# A Three-Helix Minibinder on the Acetyltransferase YhbS

The target is the putative N-acetyltransferase YhbS from Brevibacterium.

Target sequence: MLNDHIIVRPEAPSDISAIRSATDSAFDRPDESAIVDALRGSDSWLDLSYVAVDESRSSAVIAHAMLTRCRVGDAAGVCLAPCSVLPSHQRSGVGGAVIEALLAEAARRDEDFAVVLGHPGYYPRFGFLPASTFGISLHVDVPDEALMAMPLTGEVPAGALRFAPEFGV

Starting binder sequence: SLEELEEEIEELYEELAEAYARDKEEDGDLFKDPFDKIKEDYEKFKNGELPGDIEEAYKELVRRLRDLLNIFRILFSNSSGEENL

The two are predicted to dock like this:
Amino acid sequence: MLNDHIIVRPEAPSDISAIRSATDSAFDRPDESAIVDALRGSDSWLDLSYVAVDESRSSAVIAHAMLTRCRVGDAAGVCLAPCSVLPSHQRSGVGGAVIEALLAEAARRDEDFAVVLGHPGYYPRFGFLPASTFGISLHVDVPDEALMAMPLTGEVPAGALRFAPEFGV
Amino acid sequence: SLEELEEEIEELYEELAEAYARDKEEDGDLFKDPFDKIKEDYEKFKNGELPGDIEEAYKELVRRLRDLLNIFRILFSNSSGEENL
């Protein structure tokens, strides 16, 4: 209804430059878009990368999020990172729409579970719970409430979490 | 070399402190405890007080700084705060 001009869809090859620009704008530095580029060329890439596009502004990419391979012990899951919304469209529901579309697609592809490292006031709205409640640990010292997991089509396993190596963790 | 490790520690700490400060302004002080712990060890590095073998201590500090910085770079999901998505 509001924002009928906003379309959420998978990224296309023609979006790559705009995704870099949106990532650079959201993070206010170029390092993060370089990591997205490295992931796109990696074994961790699942082709689970979605954009929101504003059709009223020459199809500008205003939001982006993606899922990449992660593992908990031997179990394969998906990791939600990065999530970016241009400042001009923040608090409009666009980020949530992209994330919901991504999680729904991962579930359609029979992925078992998702993880996120993010703000504990936001991600529970999608079904995320603290990862420690499932017995998931991470070797980096992060706040317990920031590391979260949720089931998709399977169970969330216990064990040590490893992100895609391109994240450098 | 130890000189290369020292330069890397200084560079990584500066970048981490900037990332932490940005996150703190936007999202509250969620990472205070992880940052305080690594800041304490950075201060020991500055004062020549890191325990154990100096080269191994420097390598370990580099690893810890790099890990937390990479969390802030992209894994902490996160164009800042719940209102920004």
């Amino acid at each position: 209804m509001l924002n009928d001009h906003i379309i959420v869809r998978p990224e296309a090859p023609s979006d790559i430059s705009a995704i870099r620009s949106a990532t650079d704008s959201a993070f206010d530095r170029p390092d993060e878009s370089a990591i997205v580029d490295a992931l796109r060329g990696s074994d961790s890439w699942l082709d689970l990368s979605y954009v929101a596009v504003d059709e009223s502004r020459s199809s500008a990419v205003i939001a982006h999020a993606m899922l990449t391979r992660c593992r908990v012990g031997d179990a394969a899951g998906v990791c939600l990172a990065p999530c970016s919304v241009l400042p001009s469209h923040q608090r409009s529901g666009v980020g949530g729409a992209v994330i919901e579309a991504l999680l729904a697609e991962a579930a359609r592809r029979d992925e078992d579970f998702a993880v996120v490292l993010g703000h504990p006031g936001y991600y529970p709205r999608f079904g995320f719970l603290p990862a420690s409640t499932f017995g998931i640990s991470l070797h980096v010292d992060v706040p317990d409430e920031a590391l979260m997991a949720m089931p998709l089509t399977g169970e969330v396993p216990a064990g040590a979490l490893r992100f895609a190596p391109e994240f450098g963790v | 070399s130890l000189e290369e490790l020292e330069e890397e520690i200084e560079e990584l700490y500066e970048e981490l402190a900037e990332a932490y400060a940005r996150d703190k302004e936007e999202d509250g002080d969620l990472f205070k405890d992880p940052f305080d712990k690594i800041k304490e060890d950075y201060e020991k590095f500055k004062n020549g007080e890191l325990p154990g073998d100096i080269e191994e201590a420097y390598k370990e500090l580099v690893r810890r700084l790099r890990d937390l910085l990479n969390i802030f770079r992209i894994l902490f999901s996160n164009s800042s705060g719940e209102e920004n998505l």

Every structure and every change in binding described here was computed by a model; none was measured.

## Loop 31 and the C-terminal tail

The F31E/E82P/E83Y mutant was predicted to bind the target far less avidly than the starting design, which remained the current lead. The binder's F31, in the loop before helix 2, had rested against target V142 and P143; E31 kept only a weak contact with target E145. In the tail, P82 exchanged target Y122 for H119, while Y83 still touched R91 and kept a backbone hydrogen bond to it. The binder's P34 also lost D141 and V142. A likely reason is that a negative charge replaced an aromatic ring on a hydrophobic patch, close to an acidic residue, though the tail mutations may have contributed.

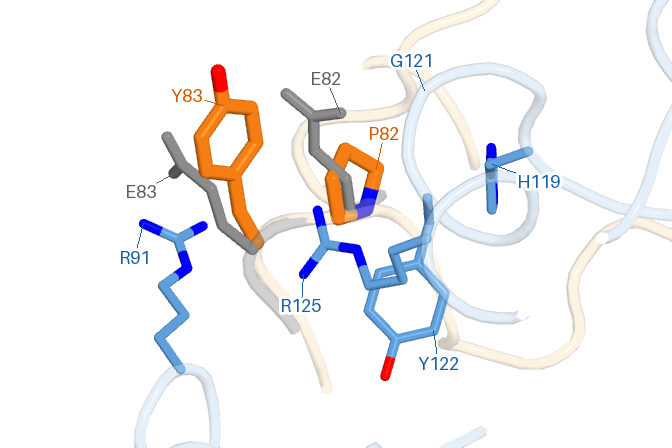
Close-up of E82P and E83Y, with the old side chains in gray, the new ones in orange and target residues R91, H119, G121, Y122 and R125 in blue. Only one of the repeated predictions is pictured each time, with dashes for its possible hydrogen bonds; the text goes by what most predictions agree on, which may be fewer bonds.

Upon D27A/L85Q, the complex with the target was predicted to form more readily, and this double mutant became the current lead. On helix 1, D27 had touched target H119 and made a backbone hydrogen bond to it; A27 was left with a faint contact. At the end of the tail, L85 had lain against target C83 and Y122, whereas Q85 only brushed R91. Elsewhere, the binder's I74 gave up E32 and I35 for L117 and F163, and I71 gained V140. The direct contacts at both mutated positions shrank, so they do not explain the gain, nor can it be assigned to either mutation.

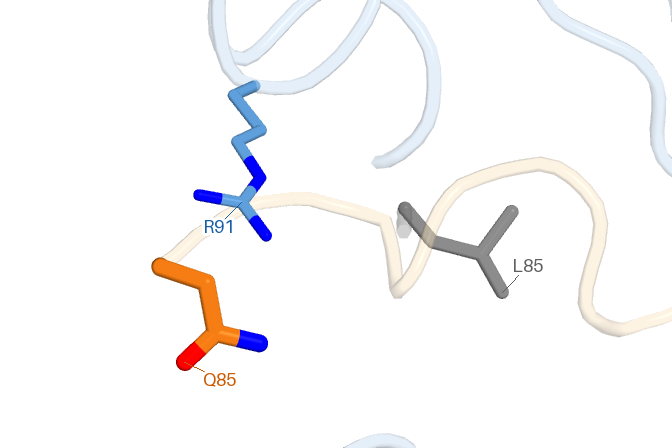
Close-up of L85Q near target residue R91, with the old binder laid onto the new pose.

## Helix 3 over V140 and V142

For L68I/I71T, predicted binding to the target moved downward, and the current lead stayed in place. Both residues lie on helix 3. I68 kept a weak contact with target V140 but lost the one with D141. T71 still touched the same four residues as I71 had: L117, V140, V142 and V169. The contact list therefore hardly changed. One plausible reason is that threonine, smaller and more polar than isoleucine, offered this hydrophobic surface less.

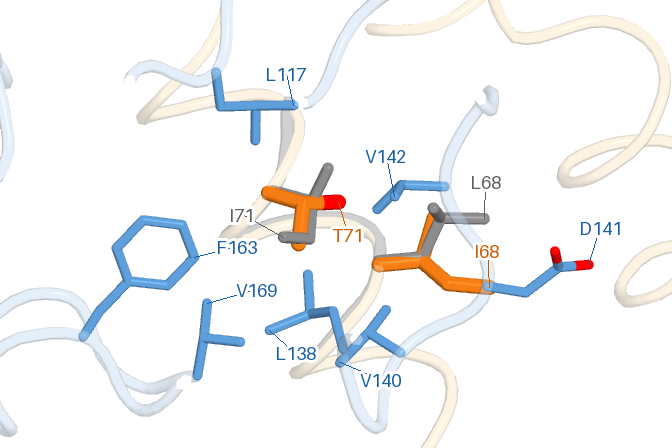
Close-up of L68I and I71T with target residues L117, L138, V140, D141, V142, F163 and V169.

## The rim around H119, Y122 and D141

The A27N/S80H/E83R mutant would presumably show binding on par with the current lead, which was kept. N27 touched target H119 and hydrogen-bonded to it, where A27 had made only a weak contact. In the loop after helix 3, S80 had lain against target F27, its side chain hydrogen-bonded to the backbone of V85; H80 replaced this with several loose contacts. R83 lost the weak contacts of E83 with R91 and Y122. The new hydrogen bond at position 27 may have offset the losses at the tail.

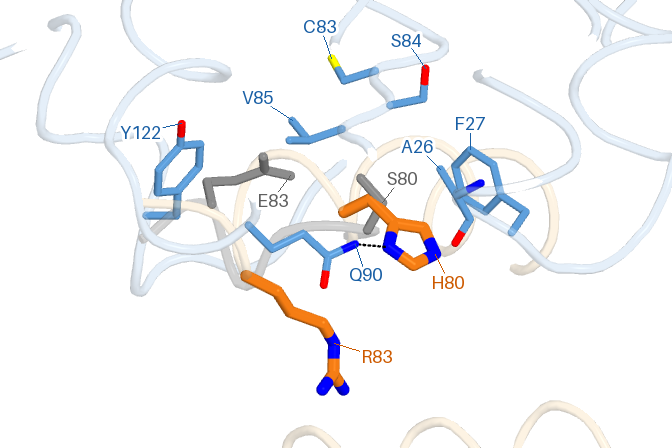
Close-up of S80H and E83R with target residues A26, F27, C83, S84, V85, Q90 and Y122.

The F31L/P34W mutant was predicted to engage the target less strongly than the current lead did, and it was not carried forward. L31 kept target P143 but lost V142. At the start of helix 2, W34 retained the contacts of P34 with D141, V142 and P143 and added a side-chain hydrogen bond to the backbone of D141. Meanwhile, the binder's K37 lost its salt bridge with D141, although new polar contacts formed around target R29 and D31. The weaker hydrophobic contact at position 31 and the lost salt bridge may together have outweighed those gains.

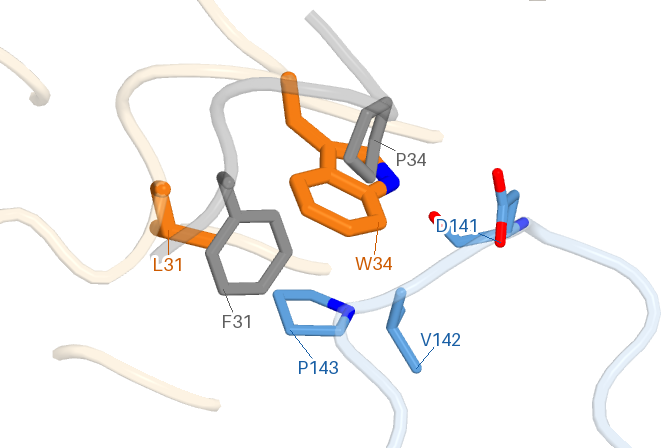
Close-up of F31L and P34W with target residues D141, V142 and P143.

The D41S/E82A/Q85L mutant was predicted to bind the target just as the current lead did, and the lead was retained. Position 41, on helix 2, had no steady target contact before or after. A82 gained faint contacts with target C83, Y122 and Y123. L85 made the largest change, settling against V85, G95 and Y122 and forming backbone-to-backbone hydrogen bonds with S92 and G93. The side chain of S80, however, lost its hydrogen bond to the backbone of V85. The added contacts did not translate into a predicted gain, and the contacts do not show why.

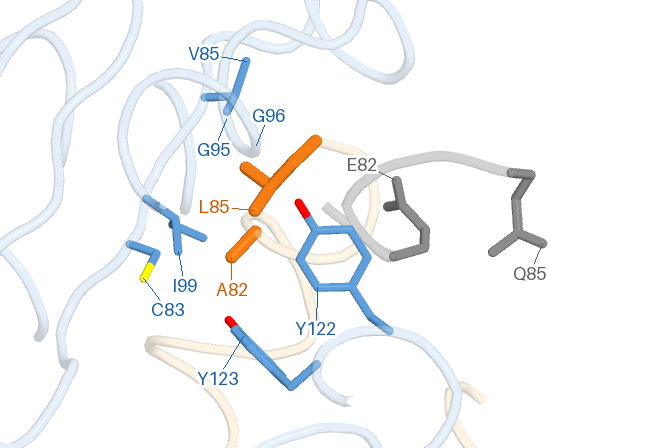
Close-up of E82A and Q85L with target residues C83, V85, G95, G96, I99, Y122 and Y123, with the old binder laid onto the new pose.

Upon K37T/E83R, the complex was predicted to form as readily as before, and the current lead was unchanged. K37, on helix 2, had paired with the oppositely charged target residue D141; the uncharged T37 only grazed it. In the tail, R83 lay against target Q90 and formed a backbone-to-backbone hydrogen bond with R91, while A27 gained contact with H119. These additions may have compensated for the missing salt bridge.

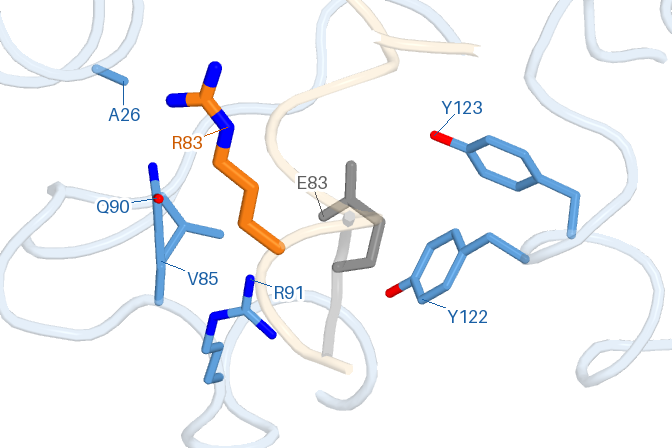
Close-up of E83R with target residues A26, V85, Q90, R91, Y122 and Y123.

## Helix 3 and its polar neighbors

For I71V/S77K/N84L, the predicted direction of binding was downward, and the current lead held. V71 kept target L117, V140 and V142 but lost V169. S77 had touched P82 and shared a backbone-to-backbone hydrogen bond with C83; K77 lost both and lay against F27 instead. In the tail, L84 left R91 for V85 and Y122, with a backbone hydrogen bond to Y122. The smaller side chain at 71 and the lost contacts at 77 are both possible causes, which this triple mutant cannot separate.

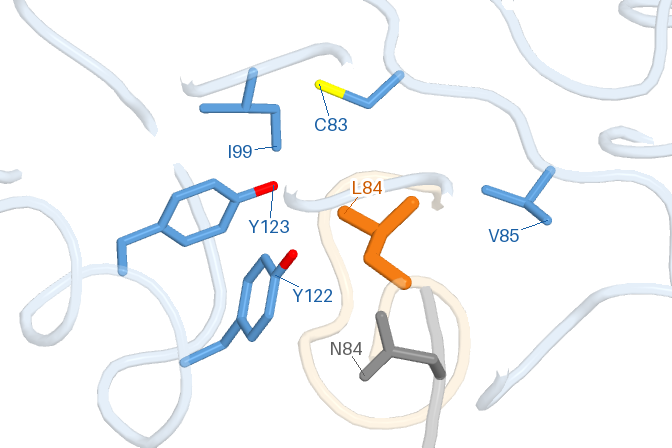
Close-up of N84L with target residues C83, V85, I99, Y122 and Y123, with the old binder laid onto the new pose.

The N70Q/L75F/S77D mutant would presumably show binding on par with the current lead, which was kept. N70 had hydrogen-bonded through its side chain to the backbone of target G168; Q70 lost that bond but touched G168 and V169. F75 widened the contact of L75 with G118 to include L117, H119 and A146. D77 kept P82 and the backbone hydrogen bond with C83, and reached F27 and E32. The aromatic gain at 75 may have been offset by the like charges of D77 and target E32.

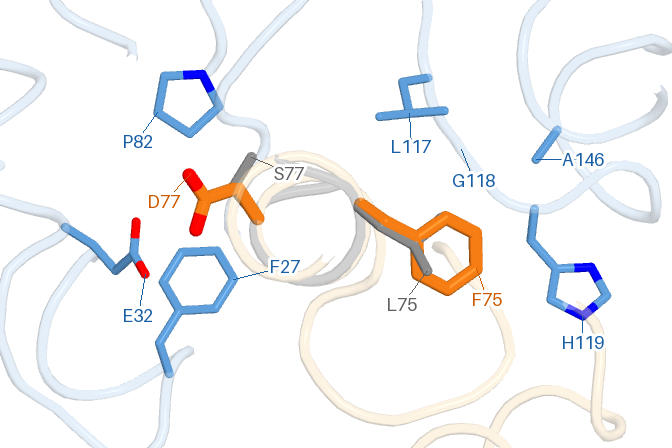
Close-up of L75F and S77D with target residues F27, E32, P82, L117, G118, H119 and A146.

The P34A/R73Q/E82Q mutant was predicted to engage the target as strongly as the current lead did, and the lead stayed. A34 kept only a weak contact with target D141, losing V142 and P143. On helix 3, R73 had merely grazed D31, whereas Q73 hydrogen-bonded to R29 and E32 and lay against I35. Q82 gained contact with Y122. The new contacts of Q73 and Q82 may have balanced the loss at 34.

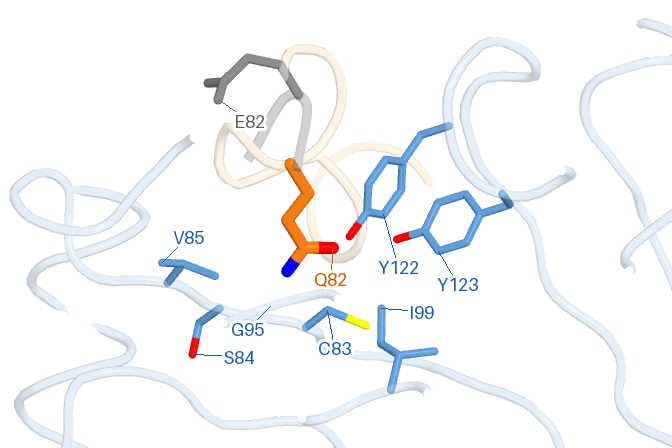
Close-up of E82Q with target residues C83, S84, V85, G95, I99, Y122 and Y123.

The F31M/I74V/N78Y mutant was predicted to bind the target far less avidly than the current lead, which remained in place. M31 lost target V142 and kept P143. V74 exchanged L117 and F163 for I35 while holding F167. At the end of helix 3, N78 had hydrogen-bonded through its side chain to the backbones of L80 and L117, touched A81 and Y123, and made a backbone hydrogen bond to Y123; Y78 kept only faint contacts with C83 and Y123. The loss of this polar network by a much bulkier side chain is a probable contributor, alongside the other two mutations.

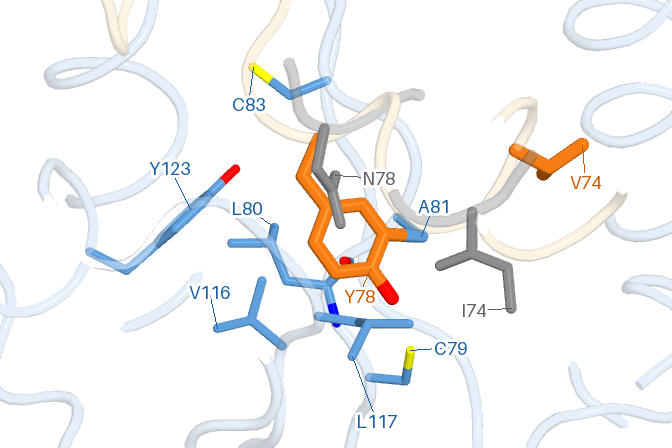
Close-up of I74V and N78Y with target residues C79, L80, A81, C83, V116, L117 and Y123.

## Loop 31 and the ends of helix 3

Upon F31W/D67G/L68V, the complex was predicted to form less readily, and the current lead was kept. W31 still touched target V142 and P143. Near the start of helix 3, D67 had hydrogen-bonded to H139 and lain against V140; G67, without a side chain, lost the bond and kept only weak contacts. V68 gained V140. The binder also shifted on the target, and I74 lost L117 and F163. The missing side chain at 67 may have contributed, but the shift blurs the cause.

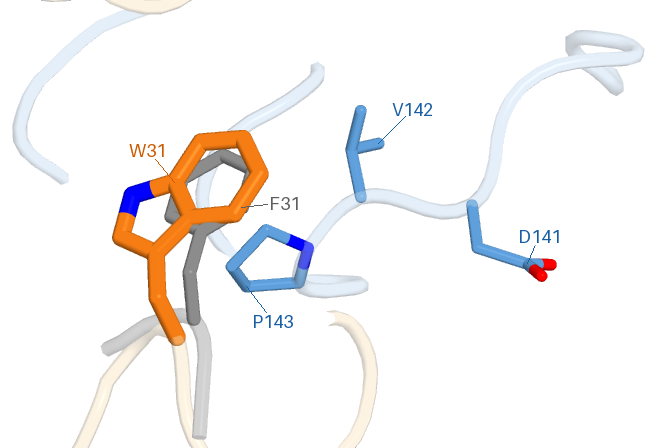
Close-up of F31W with target residues D141, V142 and P143.

For F31I/R73Y/E83Q, predicted binding again pointed downward, and the current lead was retained. I31 had no steady contact with the target, so both V142 and P143 were lost at this position. Y73 grazed D31 much as R73 had, and Q83 moved to H119. The binder's P34 lost D141 and V142, and I71 lost V142. The loss of the aromatic ring at 31 is a reasonable explanation, though not an isolated one.

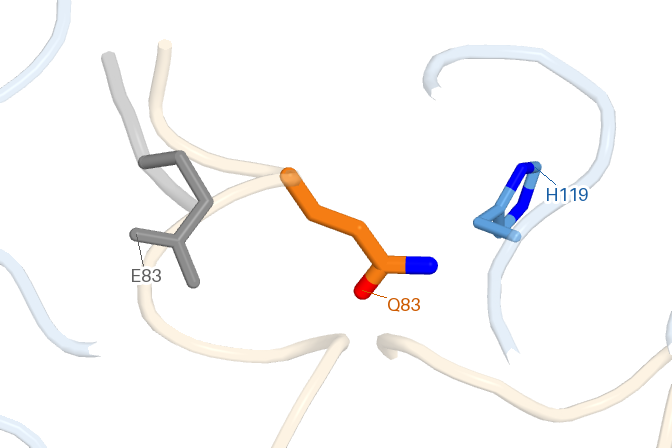
Close-up of E83Q near target residue H119, with the old binder laid onto the new pose.

The S80T/Q85D mutant would presumably show binding on par with the current lead, which did not change. T80 gave up F27 and the side-chain hydrogen bond to the backbone of V85, but touched C83 and Y122 and made a backbone hydrogen bond to Q90. D85 lay against the oppositely charged R91 and made a backbone hydrogen bond to R125. The exchange of contacts looks roughly even.

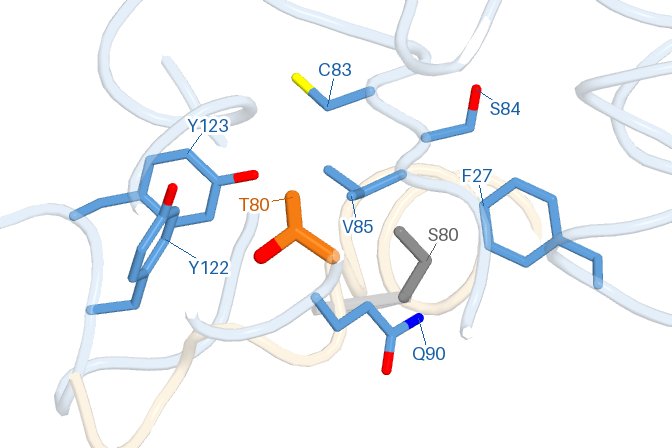
Close-up of S80T with target residues F27, C83, S84, V85, Q90, Y122 and Y123.

## Helix 3 between F27 and Y122

The R73W/L75F/S80N mutant was predicted to engage the target more strongly than the current lead did, and it became the new lead. W73 lay against target F27, E32, I35 and F167, where R73 had only grazed D31. F75 again reached L117, G118, H119 and A146. N80 touched C83, S84, V85 and Y122 and hydrogen-bonded to Y122. The larger aromatic surface on helix 3 probably helped, but the three mutations were not tested apart.

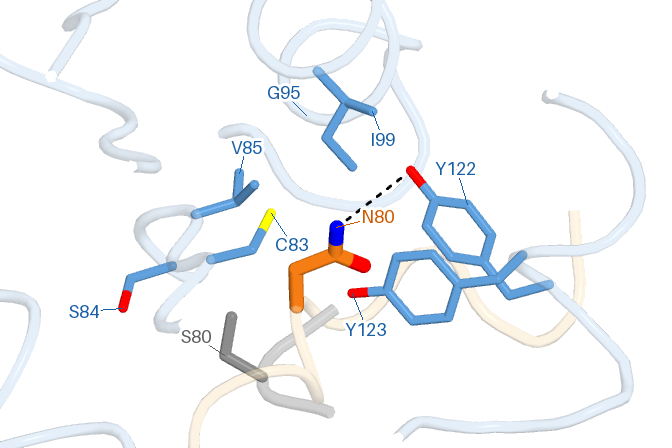
Close-up of S80N with target residues C83, S84, V85, G95, I99, Y122 and Y123.

The P34F/I71K/I74Q mutant was predicted to bind the target far less avidly than the current lead, which was kept. F34 added P143 to D141 and V142. K71 still lay among L117, V140 and V142, and Q74 kept L117, F163 and F167. K37 lost its salt bridge with D141, and D67 its hydrogen bond to H139. Contact was largely preserved at the mutated positions, so the likelier problem is a charged and a polar side chain placed against hydrophobic residues.

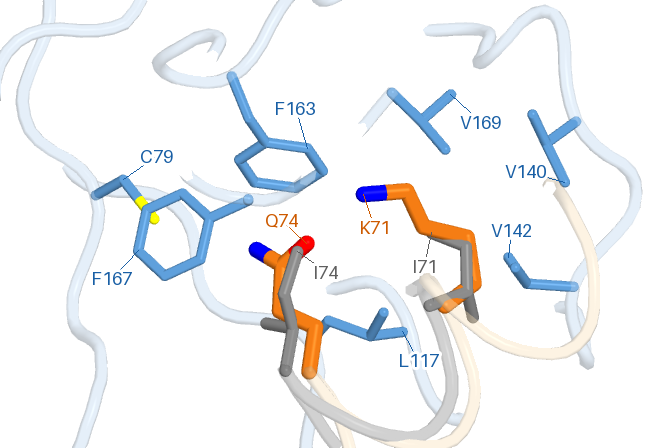
Close-up of I71K and I74Q with target residues C79, L117, V140, V142, F163, F167 and V169.

## The whole interface

The best design overall was the last lead, which differs from the start by D27A, R73W, L75F, S80N and L85Q and was predicted to bind far better.

Final binder sequence: SLEELEEEIEELYEELAEAYARDKEEAGDLFKDPFDKIKEDYEKFKNGELPGDIEEAYKELVRRLRDLLNIFWIFFSNSNGEENQ

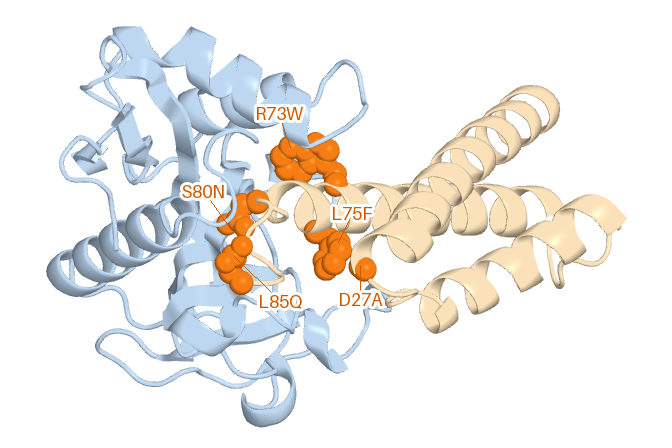
The whole final complex, with the target in pale blue, the binder in pale orange and the side chains that differ from the start as orange spheres.

## What this target wants from a binder

The predictions favor a hydrophobic helix 3. Position 71 should stay isoleucine against L117, V140, V142 and V169: threonine, valine and lysine all appeared in weaker mutants. Position 74 also seems to want isoleucine. Tryptophan at 73 and phenylalanine at 75 belong to the best design, although phenylalanine at 75 was neutral in other company.

Position 31 favors phenylalanine against V142 and P143; every replacement tried there came in a weaker mutant, always with other changes. At the end of helix 3, asparagine at 78 suits the exposed backbone of L80 and L117, and asparagine at 80 suits Y122. Aspartate at 67, facing H139, also appears worth keeping.

Other positions look more forgiving. The K37 salt bridge with D141 could be lost without a predicted cost, and several changes at 82, 83 and 85 were neutral. The main things to avoid are charged or polar side chains against the hydrophobic patch, and bulk in place of N78. Since no mutation was tested alone, each of these preferences remains provisional.